# Nanobody mutations at the surface of a bacterial MmcQ/YjbR protein

The target was a bacterial DNA-binding protein of the MmcQ/YjbR family. Its site for the nanobody spanned several strands, their loops and one face of a helix.

Target sequence: MNAKEFRDALVKIMPGYSWTVHKTPKGFTYLSATGVQSSGFNRLSTLAVVRREKDGVVTFEAKSAGYGARAKWLHVYTDVTLAKALRGLQDYYDYMANTYGGHARALQNARKASGEVAA

Starting nanobody sequence: QVQLQESGGGLVQPGGSLRLSCAASGFTFSNSAMSWVRQAPGEGREWVSSISYYDGDTYYADSVKGRFTIARDNVKNTLYLLMDSLKSDDTAVYYCAKIVYDYNNPDYDIYWGQGTQVTVSS

All structures and binding outcomes described here were computed, and none was measured. Numbering is sequential along each chain and follows no antibody scheme.

Initially, the binder's CDR2 loop lay against target residues Tyr77, Asp79, Val80 and Thr81 and the helix bearing Lys84 and Asp91. CDR3 and the framework met the target segment from Arg52 to Glu61. Each candidate was made from, and compared with, the best design so far, called the incumbent.

## CDR2 at the helix and strand, and CDR3 position 101

The first candidate carried Asp57Lys and Tyr101Asn; its predicted binding was greatly diminished. Binder Asp57 had formed a salt bridge with target Lys84, and binder Tyr101 had rested against target Glu61. The mutant could not be placed reliably on the target. Repulsion between the two lysines was a plausible cause, but neither mutation was tested alone.

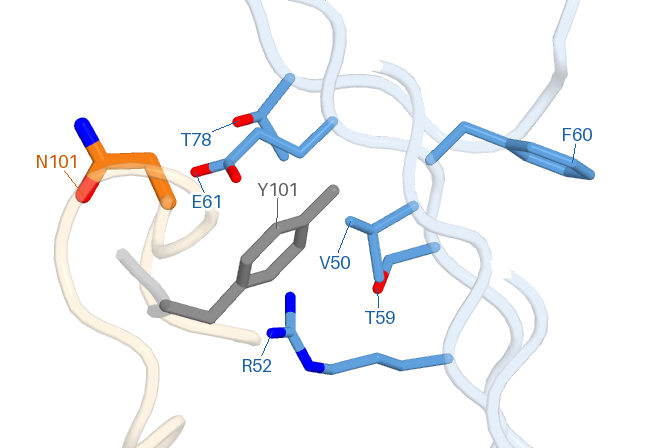
Tyr101Asn, laid onto the earlier pose near target Arg52, Thr59 and Glu61, with the old side chain gray, the new one orange and target residues blue. Dashes in these pictures mark polar contacts in a single prediction; only those that persist from model to model count as bonds in the text.

Per the model, Asp57Leu with Tyr101Trp probably impaired recognition of the target severely. Again no dependable complex emerged. Leucine could not pair with the charge of target Lys84, and tryptophan may have been too bulky near target Glu61. Either could have been responsible.

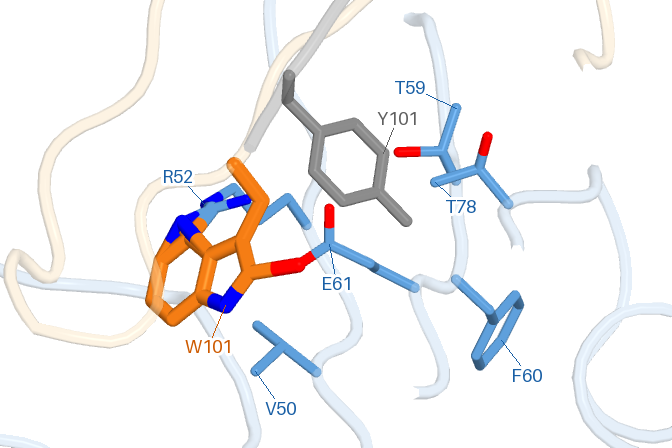
Tyr101Trp beside target Arg52, Thr59, Glu61 and Thr78.

When Tyr54Phe was introduced, the prediction was much looser binding. Binder Tyr54 had lain along target Lys84, Arg87, Gly88 and Asp91, hydrogen bonding to Asp91 and, through its backbone, to Asp79. The mutant gave no trustworthy pose, but because only a hydroxyl had been removed, the bond to Asp91 appeared important. The starting design remained the incumbent.

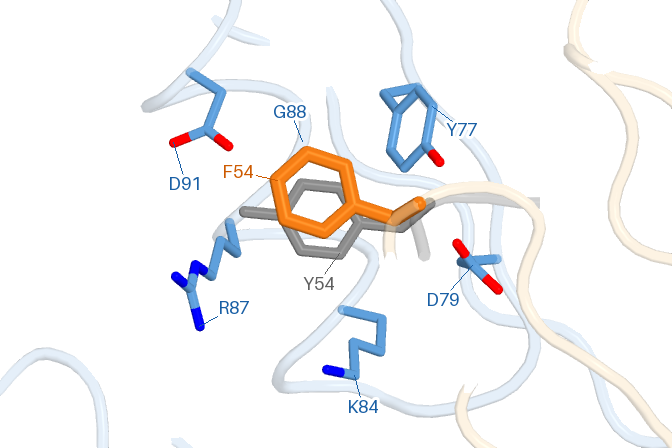
Tyr54Phe among target Asp79, Lys84, Arg87, Gly88 and Asp91.

Tyr53Asn left the nanobody a stronger predicted binder. The tyrosine had packed against target Tyr77, whereas asparagine hydrogen bonded to it and kept the backbone bond to target Asp79. Framework Trp47 also gained contact with target Val57. A small amide apparently suited this strand better than a ring did, and the candidate became the incumbent.

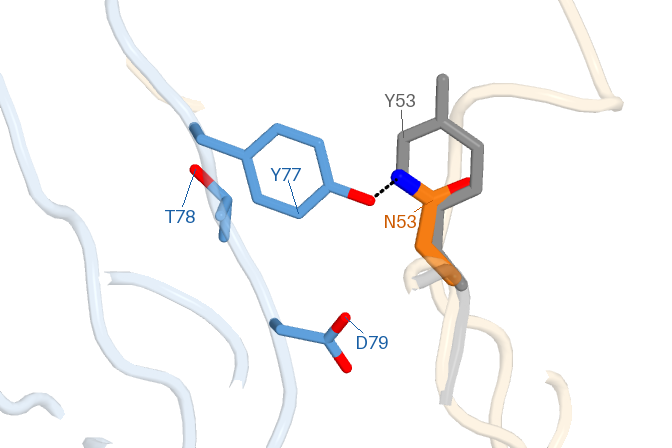
Tyr53Asn next to target Tyr77, Thr78 and Asp79.

## Around target Arg52 and Val80

The next candidate carried Pro106Ser; its predicted binding was essentially preserved. The backbone of this CDR3 proline had hydrogen bonded to target Arg52. Serine made no lasting contact, but binder Tyr108 acquired a hydrogen bond to the same arginine, possibly offsetting the loss. The incumbent was unchanged.

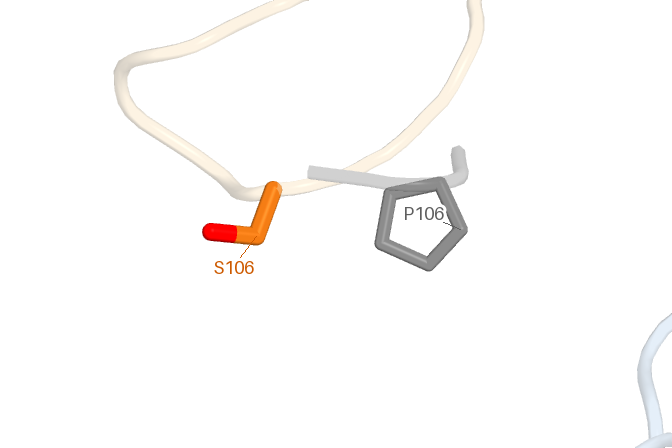
Pro106Ser, with the old binder laid onto the new pose and no target residue near enough to draw.

According to the model, Tyr59Phe probably left recognition intact. In CDR2, the tyrosine had covered target Val80 and Thr81 and hydrogen bonded to Lys84; phenylalanine touched all three without that bond. Binder Ser52 gained contact with Lys84, while framework Trp112 parted from target Asp55. This hydroxyl seemed dispensable, but the mutation was not adopted.

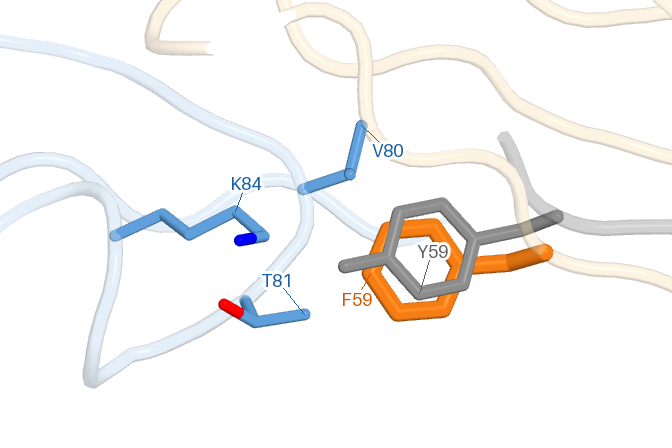
Tyr59Phe against target Val80, Thr81 and Lys84.

Introducing Tyr101Ser and Asn105Ser together produced tighter modelled binding. In the incumbent, binder Tyr101 had leaned on target Val76 and Thr78. Ser101 instead touched target Arg52 and hydrogen bonded to both Arg52 and Glu61. Binder Ser105 made a backbone bond to Arg52, which asparagine had only grazed, and binder Pro106 gained contact with target Tyr30. Smaller polar residues may have let CDR3 settle against this charged patch. Their contributions were not separated, and both were carried forward.

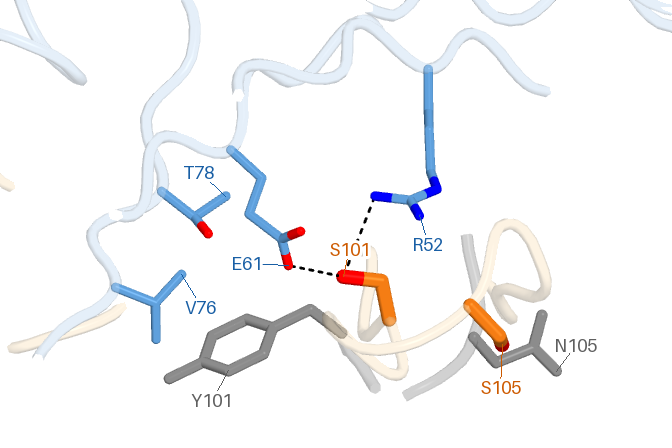
Tyr101Ser and Asn105Ser with target Arg52, Glu61, Val76 and Thr78.

## CDR2 positions 50 to 54 and central CDR3

In this model, Asn53Phe appeared to leave the nanobody worse at binding. The backbone bond to target Asp79 survived, but the hydrogen bond to target Tyr77 reverted to simple packing. Binder Tyr54 also lost its backbone bond to Tyr77, and binder Ser101 its packing against target Arg52. The result again suggested a preference for an amide over a ring, and Asn53 stayed.

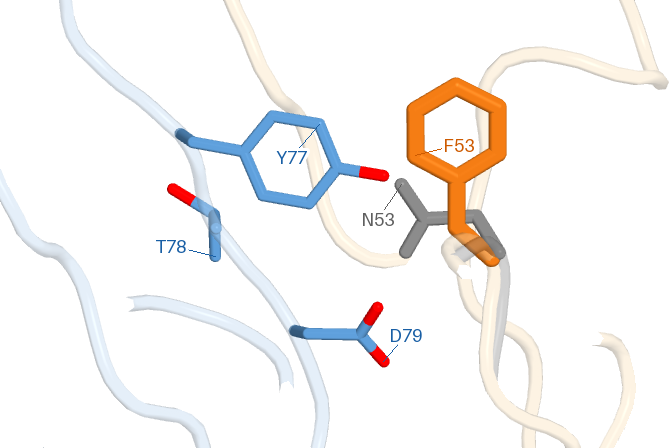
Asn53Phe alongside target Tyr77, Thr78 and Asp79.

Under Ser50Met and Asn104Tyr, predicted affinity moved sharply downward. Binder Met50 touched target Val80, as serine had. Binder Asn104 had only brushed target Lys63 and Trp73, and tyrosine found no stable partner. These contacts did not explain so large a loss, and the pair was dropped.

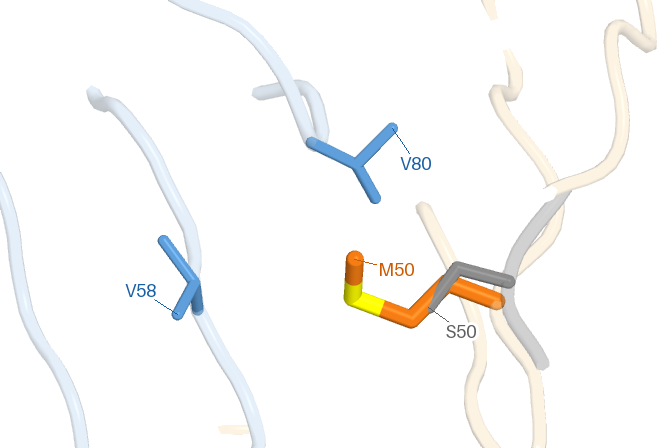
Ser50Met near target Val58 and Val80.

Another candidate carried Tyr54Lys; its computed binding was greatly diminished. Lysine kept the backbone bonds to target Tyr77 and Asp79, touched the same helix residues, and replaced the hydrogen bond to target Asp91 with a salt bridge. The contacts therefore offered no clear explanation, although a flexible, charged chain may have covered the helix less well than a flat ring and cost more to remove from water. Tyr54 was retained.

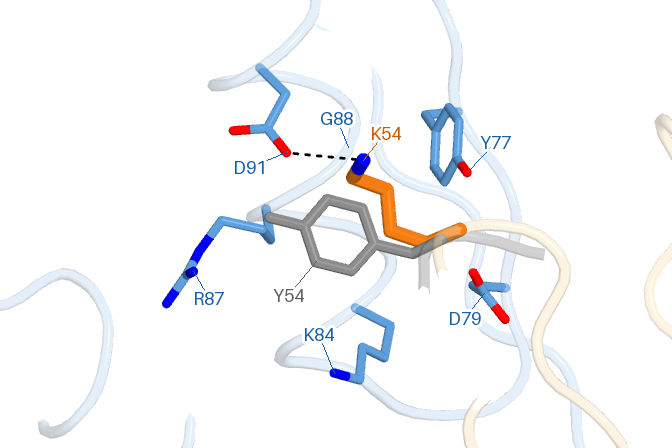
Tyr54Lys amid target Tyr77, Lys84, Arg87 and Asp91.

Per the model, Asn53Tyr with Tyr54Phe probably impaired recognition by a wide margin. No reliable pose was obtained. The pair removed the groups that had hydrogen bonded to target Tyr77 and Asp91, and the result agreed with the earlier single mutations at both positions. The incumbent stood.

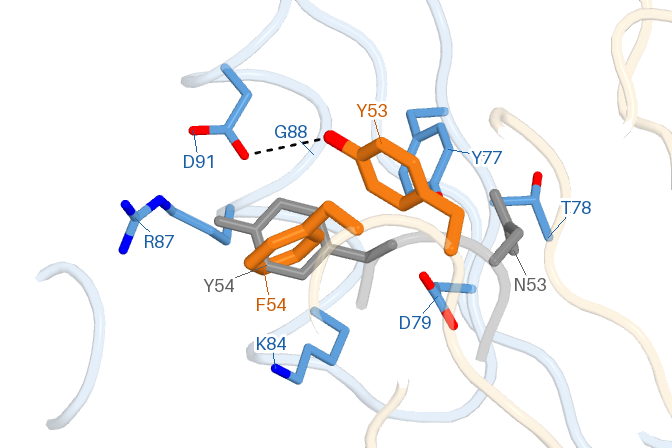
Asn53Tyr and Tyr54Phe with target Tyr77, Asp79, Lys84 and Asp91.

With Ser50Gly and Ile51Met introduced, much looser binding was predicted. Glycine gave up the serine's contact with target Val80. Binder Ile51 had scarcely reached Val80, and methionine only skimmed it and Asp79. Binder Ser35 and Trp47 both lost target Val57, and Trp47 also lost Gly56, although binder Trp112 gained Val57. Added flexibility or altered internal packing might have shifted this face of the nanobody. Neither mutation was kept.

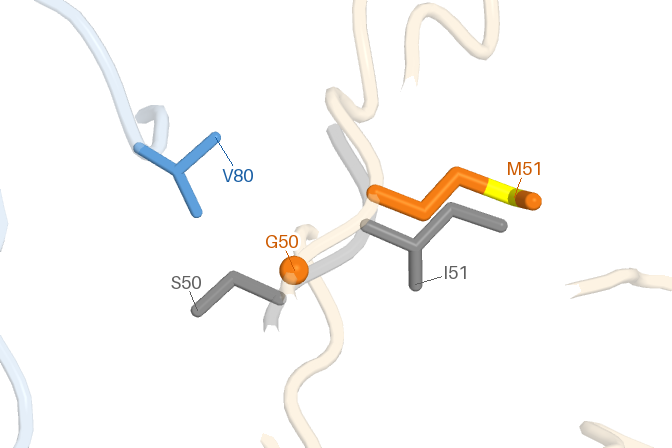
Ser50Gly and Ile51Met beside target Val80.

Tyr54Phe with Ser101Asn left the nanobody a weaker binder in the prediction. Phe54 preserved the tyrosine's packing and backbone bonds but lacked the hydrogen bond to target Asp91. Binder Asn101 touched and hydrogen bonded to target Thr78, whereas serine had engaged Arg52 and Glu61. Both changes removed bonds to charged residues, so either could have contributed, and the candidate was set aside.

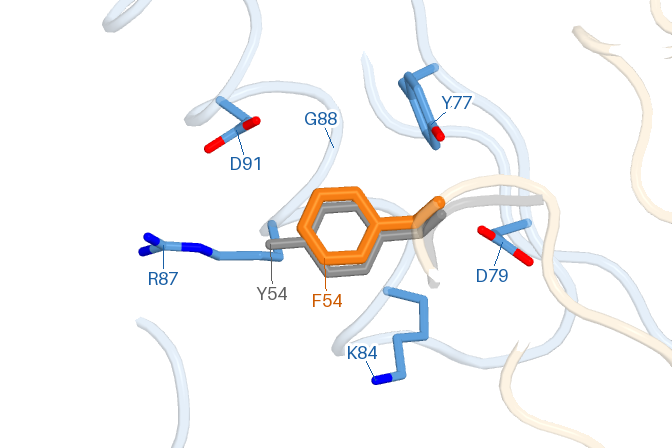
Tyr54Phe near target Tyr77, Lys84, Arg87 and Asp91.

## The target loops around Tyr30 and Asp55

In this model, Pro106Ser with Ile110Leu appeared to leave the nanobody better at binding. Binder Ser106 kept the proline's contact with target Tyr30 and added Phe28. Binder Leu110 kept target Lys54 and Val57 and added Asp55. Elsewhere, binder Asn53 hydrogen bonded to the backbone of target Thr78, and binder Ile99 and Ser105 reached target Glu53 and Tyr30, respectively. Binder Ser50 lost target Val80, Trp112 lost target Asp55, and Tyr54 lost its backbone bond to target Tyr77.

The different branching of leucine may have fitted the target's turn more closely. Pro106Ser alone had been neutral, but in a different CDR3 sequence, so the gain could not be assigned to leucine alone. Both mutations entered the incumbent.

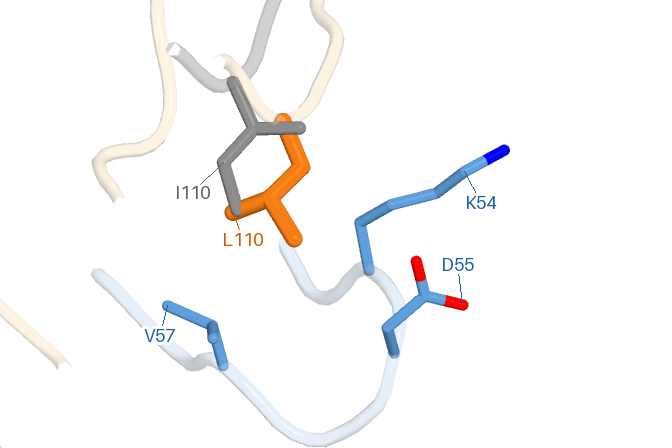
Ile110Leu against target Lys54, Asp55 and Val57.

Under Leu110His, computed affinity moved steeply downward. Histidine retained target Val57 but no longer reached Lys54 or Asp55. Binder Ser50 and Trp112 recovered their former contacts, while binder Ala33, Ser52 and Asn53 lost theirs with target Asp79, Lys84 and Thr78, respectively. A rigid, polar ring probably matched the valine and the lysine's hydrocarbon stem poorly. Leu110 stayed.

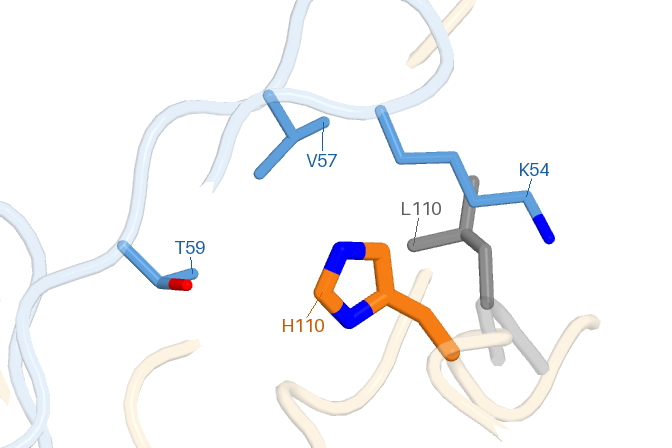
Leu110His near target Lys54, Val57 and Thr59, with the old binder laid onto the new pose.

A further candidate carried Ser35Arg and Tyr108Asn; its predicted binding was greatly diminished. In CDR1, arginine kept the serine's contact with target Val57, reached Thr59, and hydrogen bonded to Thr59 and the Val58 backbone. In CDR3, Tyr108 had covered target Arg52 and Glu53 and bonded to Thr29 and the Glu53 backbone, whereas asparagine touched only Arg52. Binder Ile99 lost target Arg52 and Glu53, and Ser52 lost target Lys84, although Asn53 gained packing against target Tyr77. Loss of the ring, crowding by arginine, or both may have outweighed the new bonds, and neither mutation was retained.

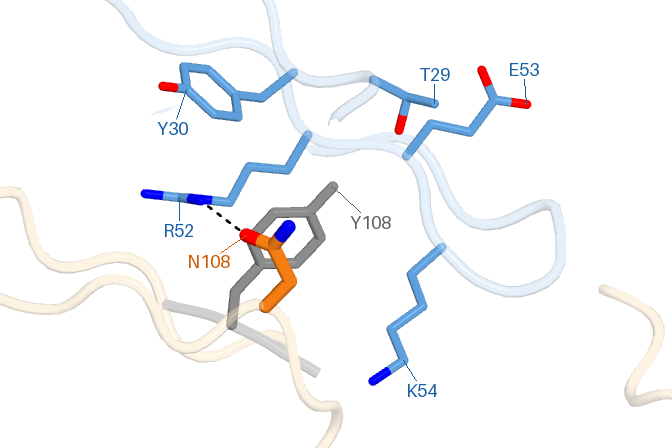
Tyr108Asn with target Thr29, Tyr30, Arg52, Glu53 and Lys54.

## The whole interface

The best design combined Tyr53Asn, Tyr101Ser, Asn105Ser, Pro106Ser and Ile110Leu. It was predicted to bind far better than the starting nanobody, and its interface was modelled with confidence.

Final nanobody sequence: QVQLQESGGGLVQPGGSLRLSCAASGFTFSNSAMSWVRQAPGEGREWVSSISNYDGDTYYADSVKGRFTIARDNVKNTLYLLMDSLKSDDTAVYYCAKIVSDYNSSDYDLYWGQGTQVTVSS

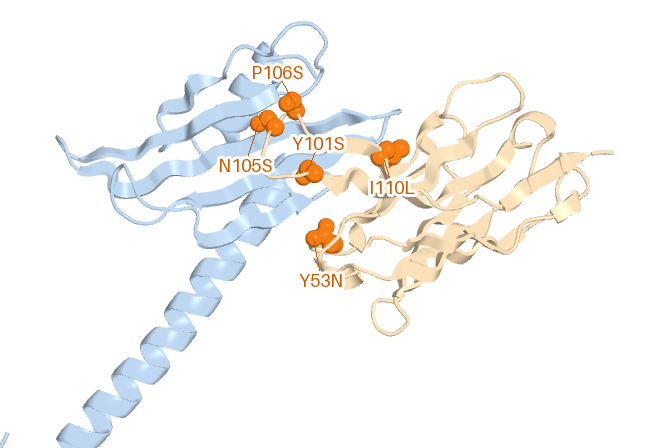
The final complex, with the target pale blue, the binder pale orange and the side chains that differ from the start shown as orange spheres.

In CDR2, the predictions favored tyrosine at position 54, with its ring on the target helix and its hydroxyl at Asp91, and asparagine at 53, bonded to target Tyr77. Either tyrosine or phenylalanine served at 59. Binder Asp55 and Asp57 formed salt bridges with target Lys84, while framework Arg45 paired with target Asp55 and Trp47 covered target Gly56 and Val57, although none of these binder residues was tested individually.

In CDR3, the predictions favored serines at 101, 105 and 106, facing the patch formed by target Arg52, Tyr30 and Phe28, though each arrived in a paired mutation. They also favored an aliphatic side chain at 110, which joined binder Ile99 against target Val57, and retention of binder Tyr108 across target Thr29, Arg52 and Glu53.

The predictions argued against an aromatic ring at binder position 53, phenylalanine or lysine at 54, and histidine at 110. On the less direct evidence of paired mutations, they also discouraged replacing binder Ser35, Ser50 or Asp57. Overall, they favored a binder with acidic groups around target Lys84, a tyrosine on the helix, small polar residues around target Arg52 and nonpolar packing at target Val57.